# Substitutions in a nanobody against a DUF4265 domain-containing protein

The target is a DUF4265 domain-containing protein from Actinomycetes.

Target sequence: MGLTKIRFHLEVDEDGWPPAESEGLWAEPLGDGRFRVDNTPWFVRGISAEDTVKAAPGADGVLWFMETLERSGHQTIRVIPRTDGPLNGDQQLVLDAFAPLGVAGEGFSQALRIVALDIDRDADLAAVKKLCIDGEADGRWHYEEGSVTSEWLAI

Starting nanobody, numbered sequentially along the chain: EVQLVESGGGVVQPGGSLRLSCAASGFTISDYVMYWYRQAAGIERELIASILDEDHAYYVDSVKGRFTISRDNSENTMYLQMNSLRAEDTGLYYCAAGELARLGRVNFKYWGQGTLVTVSS

Modelled complex:
């Protein structure tokens, strides 16, 4: 069964962030222009793994994101290990830190050193958020909330 | 010693082409997002294009379809192919290497001195 790539437009700010016009995410076709997102974004905000989205081909034949139809309840958290901190920029050490909480992720780009974390519906959100906060406070990393639920925000 | 050195600038007729190079020494460009900026007389330096890798690049609207950014990490060099040049492309072209300070904020750690491009009839 084929995954297909959906592209998401990115707005690049005056400081050049993010360093790309668009980001491609893999998705499973569900029919009638609907897709289930299969991976976790590096740059896109407001999208999590397993979200159901609508996408359609543009004039260039590329599938472009149109809107989110249903949120999965997954959080998207992005983490950057600090090069001047105890992890010395090592993305694997970020993955190792979150693995005991059952959180999966993937490292992206030697240049950016981003780790994208997929926090599923059943995760201990309080424990995951505490780890994010503690690691930022003790200089291990910076993190951002790429797409989170109101339950996560209330913690 | 850390340097970014631009080359390939010159004088060209409208409609012509130039290829700019940005060679790095003292550091490895694979650790950075690489950028081209342009500064015309009396104007603030403006972003033209950026490249993370072959799948992640950005161009401002005024150069899309005419300019192509590329990088060769094995040669530690970035390029800007400029086609269909116009008078308004005249300016000093700088390369830069940027790293994330935090998500959403780039620290431009290294800048070149610039190479001049003049498009005149």
């Amino acid at each position: 069964m084929g995954l297909t790539k959906i592209r998401f437009h990115l707005e690049v700010d005056e400081d050049g962030w993010p360093p790309a016009e668009s980001e491609g995410l893999w998705a499973e076709p569900l029919g009638d222009g609907r897709f289930r997102v299969d991976n976790t974004p590096w740059f896109v905000r407001g999208i999590s793994a397993e979200d159901t989205v609508k996408a359609a081909p543009g004039a260039d034949g590329v599938l472009w994101f149109m809107e989110t139809l249903e949120r999965s309840g997954h959080q998207t958290i992005r983490v950057i290990p600090r090069t001047d901190g105890p992890l010395n920029g090592d993305q694997q050490l970020v993955l190792d830190a979150f693995a005991p909480l059952g959180v999966a992720g993937e490292g992206f780009s030697q240049a950016l050193r981003i780790v994208a974390l997929d926090i599923d519906r059943d995760a201990d959100l309080a424990a995951v958020k505490k780890l994010c906060i503690d690691g930022e406070a003790d200089g291990r990393w910076h993190y951002e909330e790429g797409s989170v639920t109101s339950e996560w925000l209330a913690i | 010693e850390v340097q970014l050195v631009e080359s390939g600038g010159g004088v060209v007729q409208p409609g012509g082409s130039l290829r700019l190079s940005c060679a790095a020494s003292g550091f490895t460009i694979s650790d950075y997002v690489m950028y081209w900026y342009r500064q015309a007389a009396g104007i603030e330096r403006e972003l033209i294009a950026s490249i993370l890798d072959e799948d992640h690049a950005y161009y401002v609207d005024s150069v899309k379809g005419r300019f192509t950014i590329s990088r060769d990490n094995s040669e530690n060099t970035m390029y800007l192919q400029m086609n269909s040049l116009r008078a308004e492309d005249t300016g000093l072209y700088y390369c830069a290497a940027g790293e994330l300070a935090r998500l959403g904020r780039v620290n431009f750690k290294y800048w070149g001195q610039g190479t001049l491009v003049t498009v005149s009839s």

Every structure here is a computed model of the nanobody with its target, and every outcome is a prediction drawn from those models, not a measurement.

1. Y59N, in CDR2 of the nanobody, is predicted to boost binding. The original tyrosine only grazes target Glu21, and the smaller, polar asparagine does the same, so the contacts do not explain the gain. This candidate becomes the incumbent, the best design so far, on which further substitutions are made and against which they are judged.

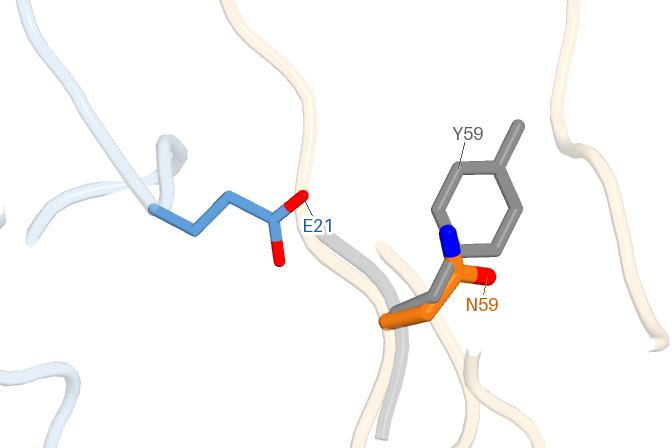
Y59N beside target Glu21, with the old side chain in gray, the new one in orange and the target in blue. Each close-up shows one of several predicted models, with close polar atoms joined by dashes; the description keeps to bonds found in a majority of the models.

2. With S50G and L52Y together in CDR2, predicted affinity decreases. Glycine gives up the serine's faint contact with target Gly16 and Pro19. Binder Leu52 rests against target Phe108 and Leu112, and the larger tyrosine also reaches Pro19, Phe43 and Ser109. Binder Tyr35 and Tyr58 gain contacts too, but His56 leaves target Ala20 and Phe108, and binder Ala57 loses its backbone hydrogen bond with target Glu21. The new contacts may come at the expense of more useful ones, though neither substitution can be blamed alone. Both are dropped.

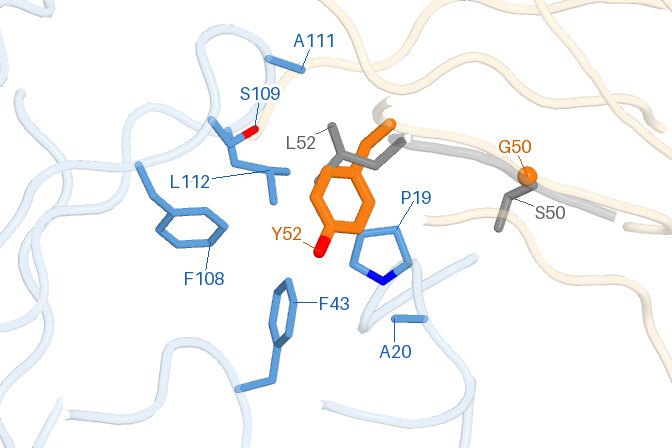
L52Y and S50G, with target residues including Pro19, Phe43, Phe108, Ser109 and Leu112.

3. L100V, in CDR3, is predicted to be harmless but no help. The leucine lies in a hydrophobic patch formed by target Trp17, Ile80, Leu112 and Ile114. Valine, one carbon shorter, no longer reaches the isoleucines, but keeps the other contacts and the hydrogen bond from its backbone to target Arg113. A smaller nonpolar side chain therefore seems adequate here. The incumbent keeps Leu100.

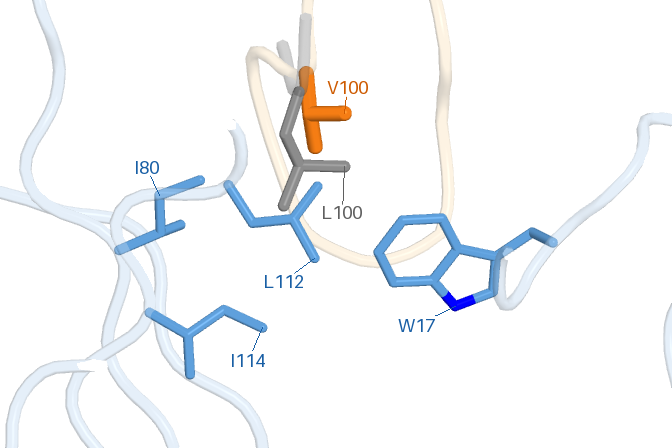
L100V among target Trp17, Ile80, Leu112 and Ile114.

4. The candidate with G104M in CDR3 is inferior by the score. Glycine only skirts target Asp13 and Trp17, whereas methionine settles against Trp17, Ile80 and Glu144. Meanwhile, neighboring binder Leu103 loses target Arg78 and Ile80, and the backbone bond between binder Ala57 and target Glu21 disappears. The added side chain probably competes for space that its neighbor uses better. Gly104 stays.

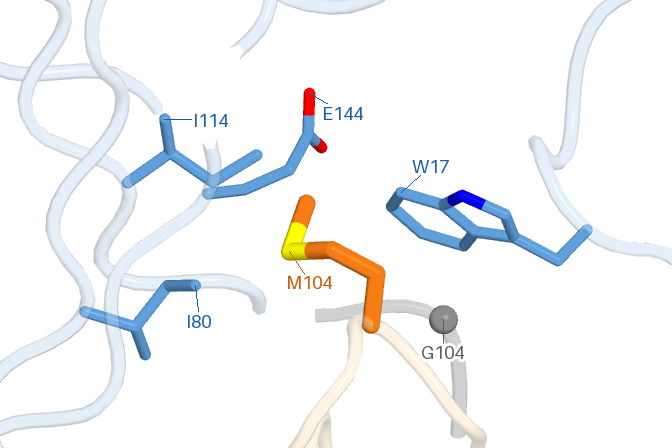
G104M with target Trp17, Ile80, Ile114 and Glu144.

5. L103F, also in CDR3, is predicted to be helpful. The leucine lies across target strand residues Arg78, Ile80, Ile114, Tyr143 and Glu144. Phenylalanine retains all of these and adds Val79 and His142. Its broad, flat ring plausibly covers this surface more fully, since even charged residues such as arginine and glutamate offer nonpolar stems to lean on. Although binder Tyr58 loses its contact with target Glu21, the candidate becomes the incumbent, now carrying Y59N and L103F.

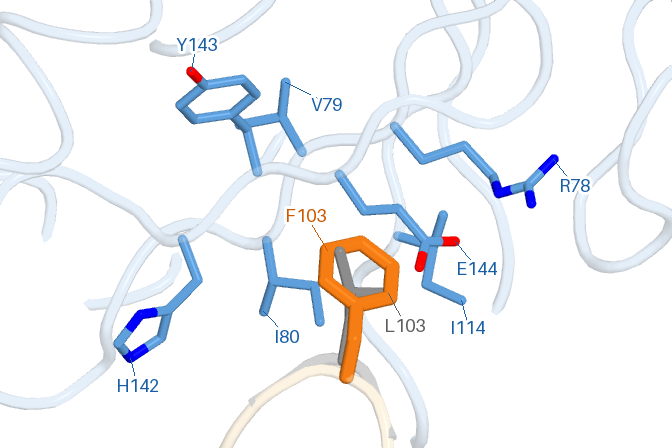
L103F against target Arg78, Val79, Ile80, Ile114, His142, Tyr143 and Glu144.

6. Y58D, in CDR2, is predicted to diminish binding. The tyrosine sits against the small nonpolar side chains of target Val12 and Ala20. Aspartate still touches them, but it also brings a negative charge close to target Glu21. Repulsion between the acids, together with the loss of an aromatic surface, is the likely cost. Tyr58 is retained.

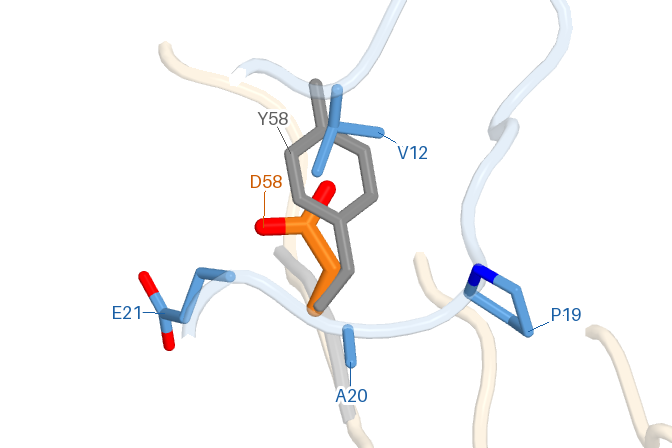
Y58D near target Val12, Pro19, Ala20 and Glu21.

7. When F103Q and G104Y are combined in CDR3, predicted affinity decreases sharply. Glutamine abandons the surface that phenylalanine covers and only brushes target Arg45 and Tyr143. The new tyrosine takes over part of that surface, including target Arg78, Ile80 and Ile114, and hydrogen-bonds to the backbone of target Trp42. CDR2 shifts as well, with binder Ala57 trading its backbone partner from target Glu21 to Pro19. A ring at the adjacent position appears to be a poor replacement for Phe103, although the two effects cannot be separated. The incumbent stands.

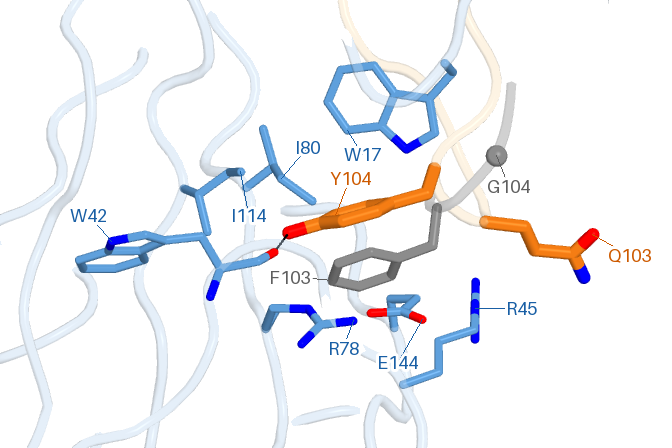
F103Q and G104Y, with the old binder laid onto the new pose, near target Trp17, Trp42, Arg45, Arg78, Ile80, Ile114 and Glu144.

8. H56A, in CDR2, is predicted to be harmful. The histidine ring nestles against target Ala20, Phe43 and Phe108, while alanine makes only glancing contact with Pro19 and Ala20. Binder Leu52 picks up target Phe43, and binder Tyr58 and Asn59 engage target Glu21, but these gains apparently do not make up for removing a ring from beside the phenylalanines. His56 remains.

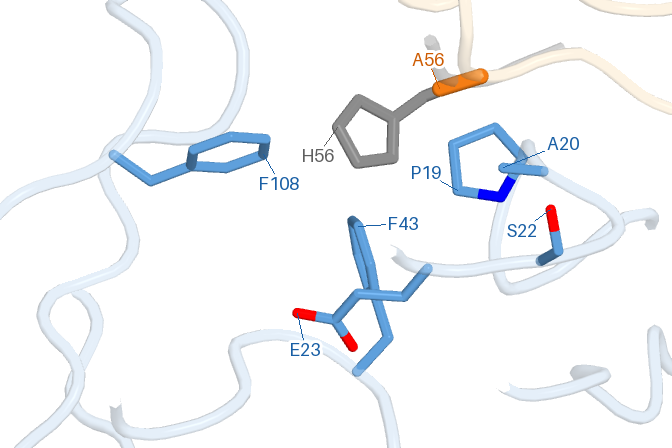
H56A with target residues including Pro19, Ala20, Phe43 and Phe108.

9. G104V, in CDR3, makes a candidate far inferior by the score. Like glycine, valine hardly meets target Trp17, and its approaches to Asp13 and Arg45 are just as faint, so the contacts do not account for so large a fall. Glycine can adopt backbone angles and fit spaces that other residues cannot, and branched valine is especially restricted. A need for that freedom would fit the methionine and tyrosine candidates as well. The substitution is discarded.

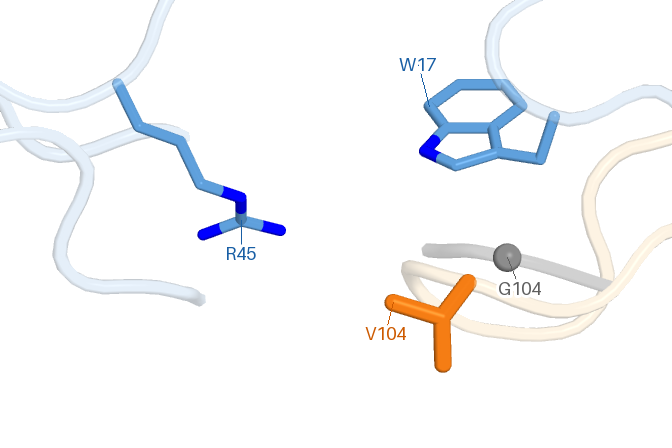
G104V near target Trp17 and Arg45.

10. D31E, in CDR1, leaves predicted affinity about the same. The aspartate lies at the fringe of the interface, in light contact with target Gln110 and Ala111. Glutamate offers the same charge on a longer arm, yet engages them no more closely. The incumbent is unchanged.

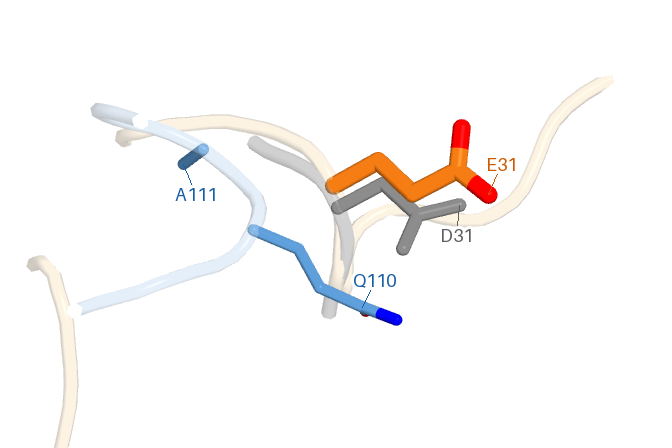
D31E beside target Gln110 and Ala111.

11. D31N, at the same CDR1 position, is level with the incumbent by the score. Asparagine keeps roughly the shape of aspartate without its charge, and contact with target Gln110 and Ala111 stays marginal. Taken with the glutamate result, this suggests that neither the charge nor the exact length matters much here. Asp31 is kept.

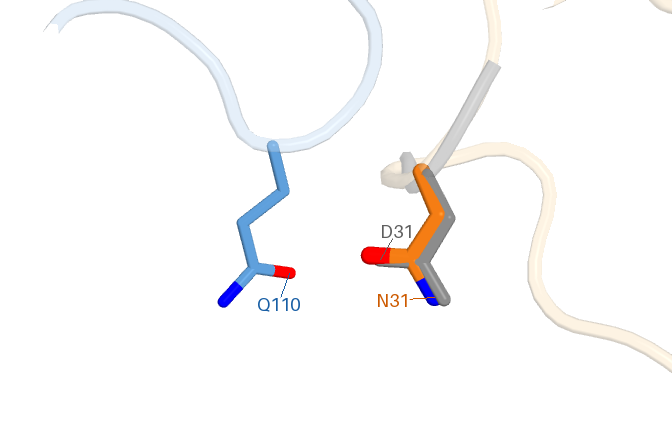
D31N beside target Gln110.

12. A57K in CDR2, paired with R102L in CDR3, is predicted to be neutral. Binder residue 57 bonds to target Glu21 backbone to backbone, which lysine can do as well as alanine. Leucine at binder position 102 leans on target His142 just as arginine does, suggesting that this contact needs no positive charge. Both interactions survive, though opposing effects of the substitutions could be cancelling. Neither is carried forward.

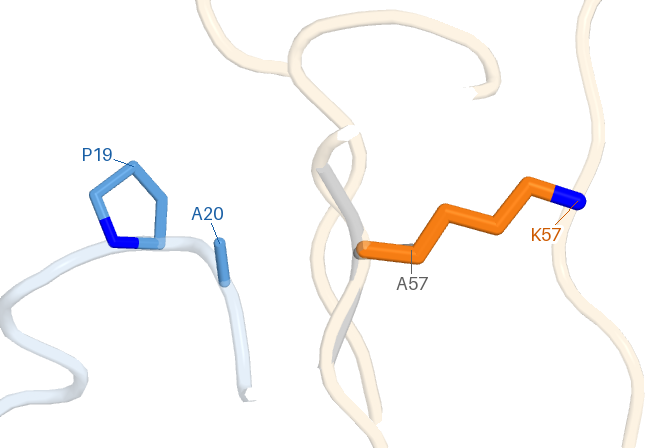
A57K near target Pro19 and Ala20.

13. Y32D in CDR1 and L100K in CDR3 are together predicted to diminish binding greatly. Binder residue 32 scarcely reaches target Ala111 in either form. Lysine at binder position 100 keeps target Trp17, Ile80 and the bond to Arg113, but loses Leu112, Ile114 and a backbone hydrogen bond with Ala111. Binder Phe103 also slips off target Ile114. Since valine is tolerated at position 100, placing a charge in the hydrophobic patch is a likely cause, but losing Tyr32 might also unsettle the nanobody's loops. The pair is rejected.

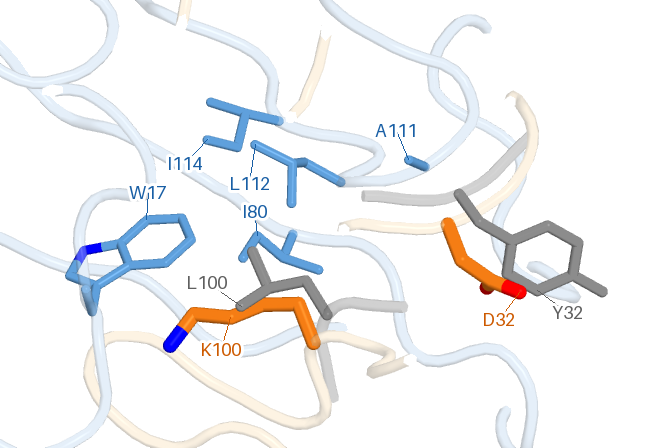
L100K and Y32D with target Trp17, Ile80, Ala111, Leu112 and Ile114.

14. With D55G in CDR2, predicted affinity decreases. The backbone of binder Asp55 hydrogen-bonds to target Arg7, whereas glycine makes no lasting contact. Next door, binder His56 loses target Phe43 and Phe108, and binder Val33 loses target Pro19. New hydrogen bonds form from binder Asp31 to target Gln110 and from binder Asp53 to target Ser109, but do not appear to compensate. Glycine may loosen the loop that holds His56 in place. The incumbent retains Asp55.

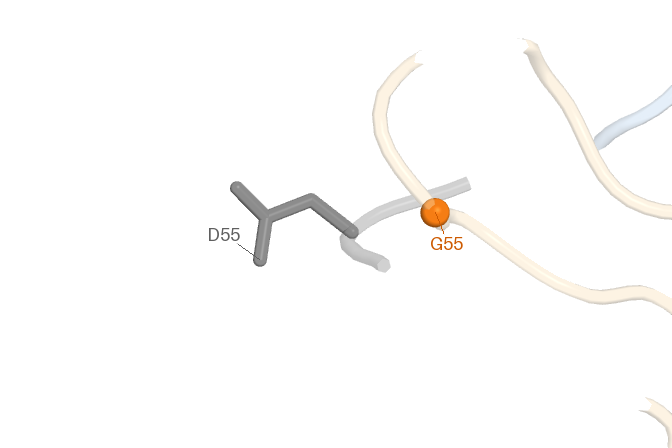
D55G, with the old binder laid onto the new pose and no target residue close enough to be drawn.

15. A57I in CDR2 and E99K in CDR3 yield a candidate far superior by the score. Isoleucine preserves the backbone pairing with target Glu21. Where the glutamate only skims target Ala111, lysine forms a hydrogen bond to the backbone of target Gln110. Its amino group can donate to a backbone carbonyl, as a carboxylate cannot, and its positive charge may suit this generally acidic target. Isoleucine, which favors extended backbones, might steady the CDR2 pairing. Neither substitution is tested alone, so the credit belongs to the pair. Binder Tyr58 and Asn59 also gain contacts with target Glu21, but these appear in the inferior candidates 8 and 13 too and cannot by themselves explain the result. Both substitutions join the incumbent.

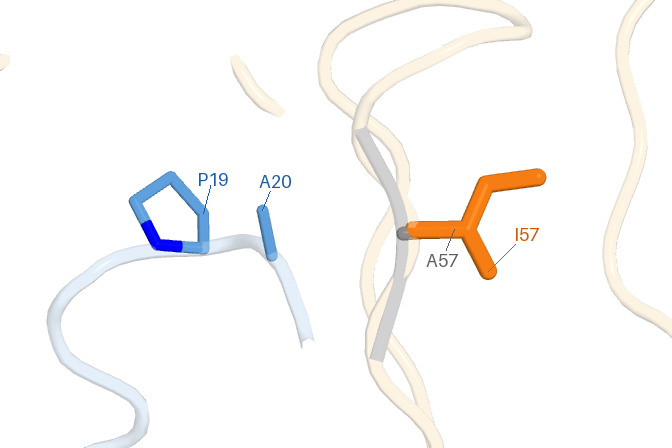
A57I near target Pro19 and Ala20.

The best design overall is candidate 15, which carries A57I, Y59N, E99K and L103F. Its predicted binding is far better than that of the starting nanobody, and its interface is modeled with confidence.

Final sequence: EVQLVESGGGVVQPGGSLRLSCAASGFTISDYVMYWYRQAAGIERELIASILDEDHIYNVDSVKGRFTISRDNSENTMYLQMNSLRAEDTGLYYCAAGKLARFGRVNFKYWGQGTLVTVSS

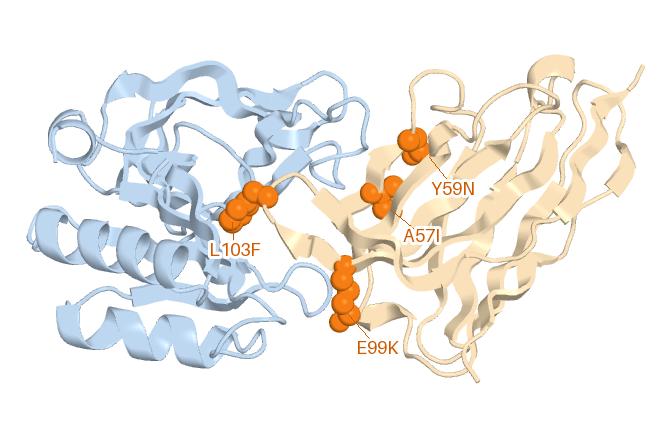
The whole final complex, with the target in pale blue, the binder in pale orange and the side chains changed by A57I, Y59N, E99K and L103F as orange spheres.

Against this target, the predictions favor a CDR3 that covers nonpolar surface without crowding itself. Binder position 103 does best with an aromatic ring spread across the target strands around Ile80, Ile114 and Tyr143. Position 100 suits an aliphatic residue, leucine or valine, against target Trp17 and Leu112, and position 104 is best left as glycine.

In CDR2, the predictions favor rings at binder His56, beside target Phe43 and Phe108, and at binder Tyr58, beside target Val12 and Ala20, with aspartate kept at 55 and asparagine at 59. Target Glu21 is held by the backbones of binder residues 57 and 59 and by a salt bridge from framework Lys64. Binder Ile57 and Lys99 are favored as a pair, while positions 31 and 102 appear tolerant of the changes tried. The models argue against an acid next to target Glu21, a glycine at binder position 55, any tested side chain at 104, the S50G and L52Y combination and, probably, a charge at 100. Added contacts tend not to pay when they displace those made by binder residues 56, 57 or 103.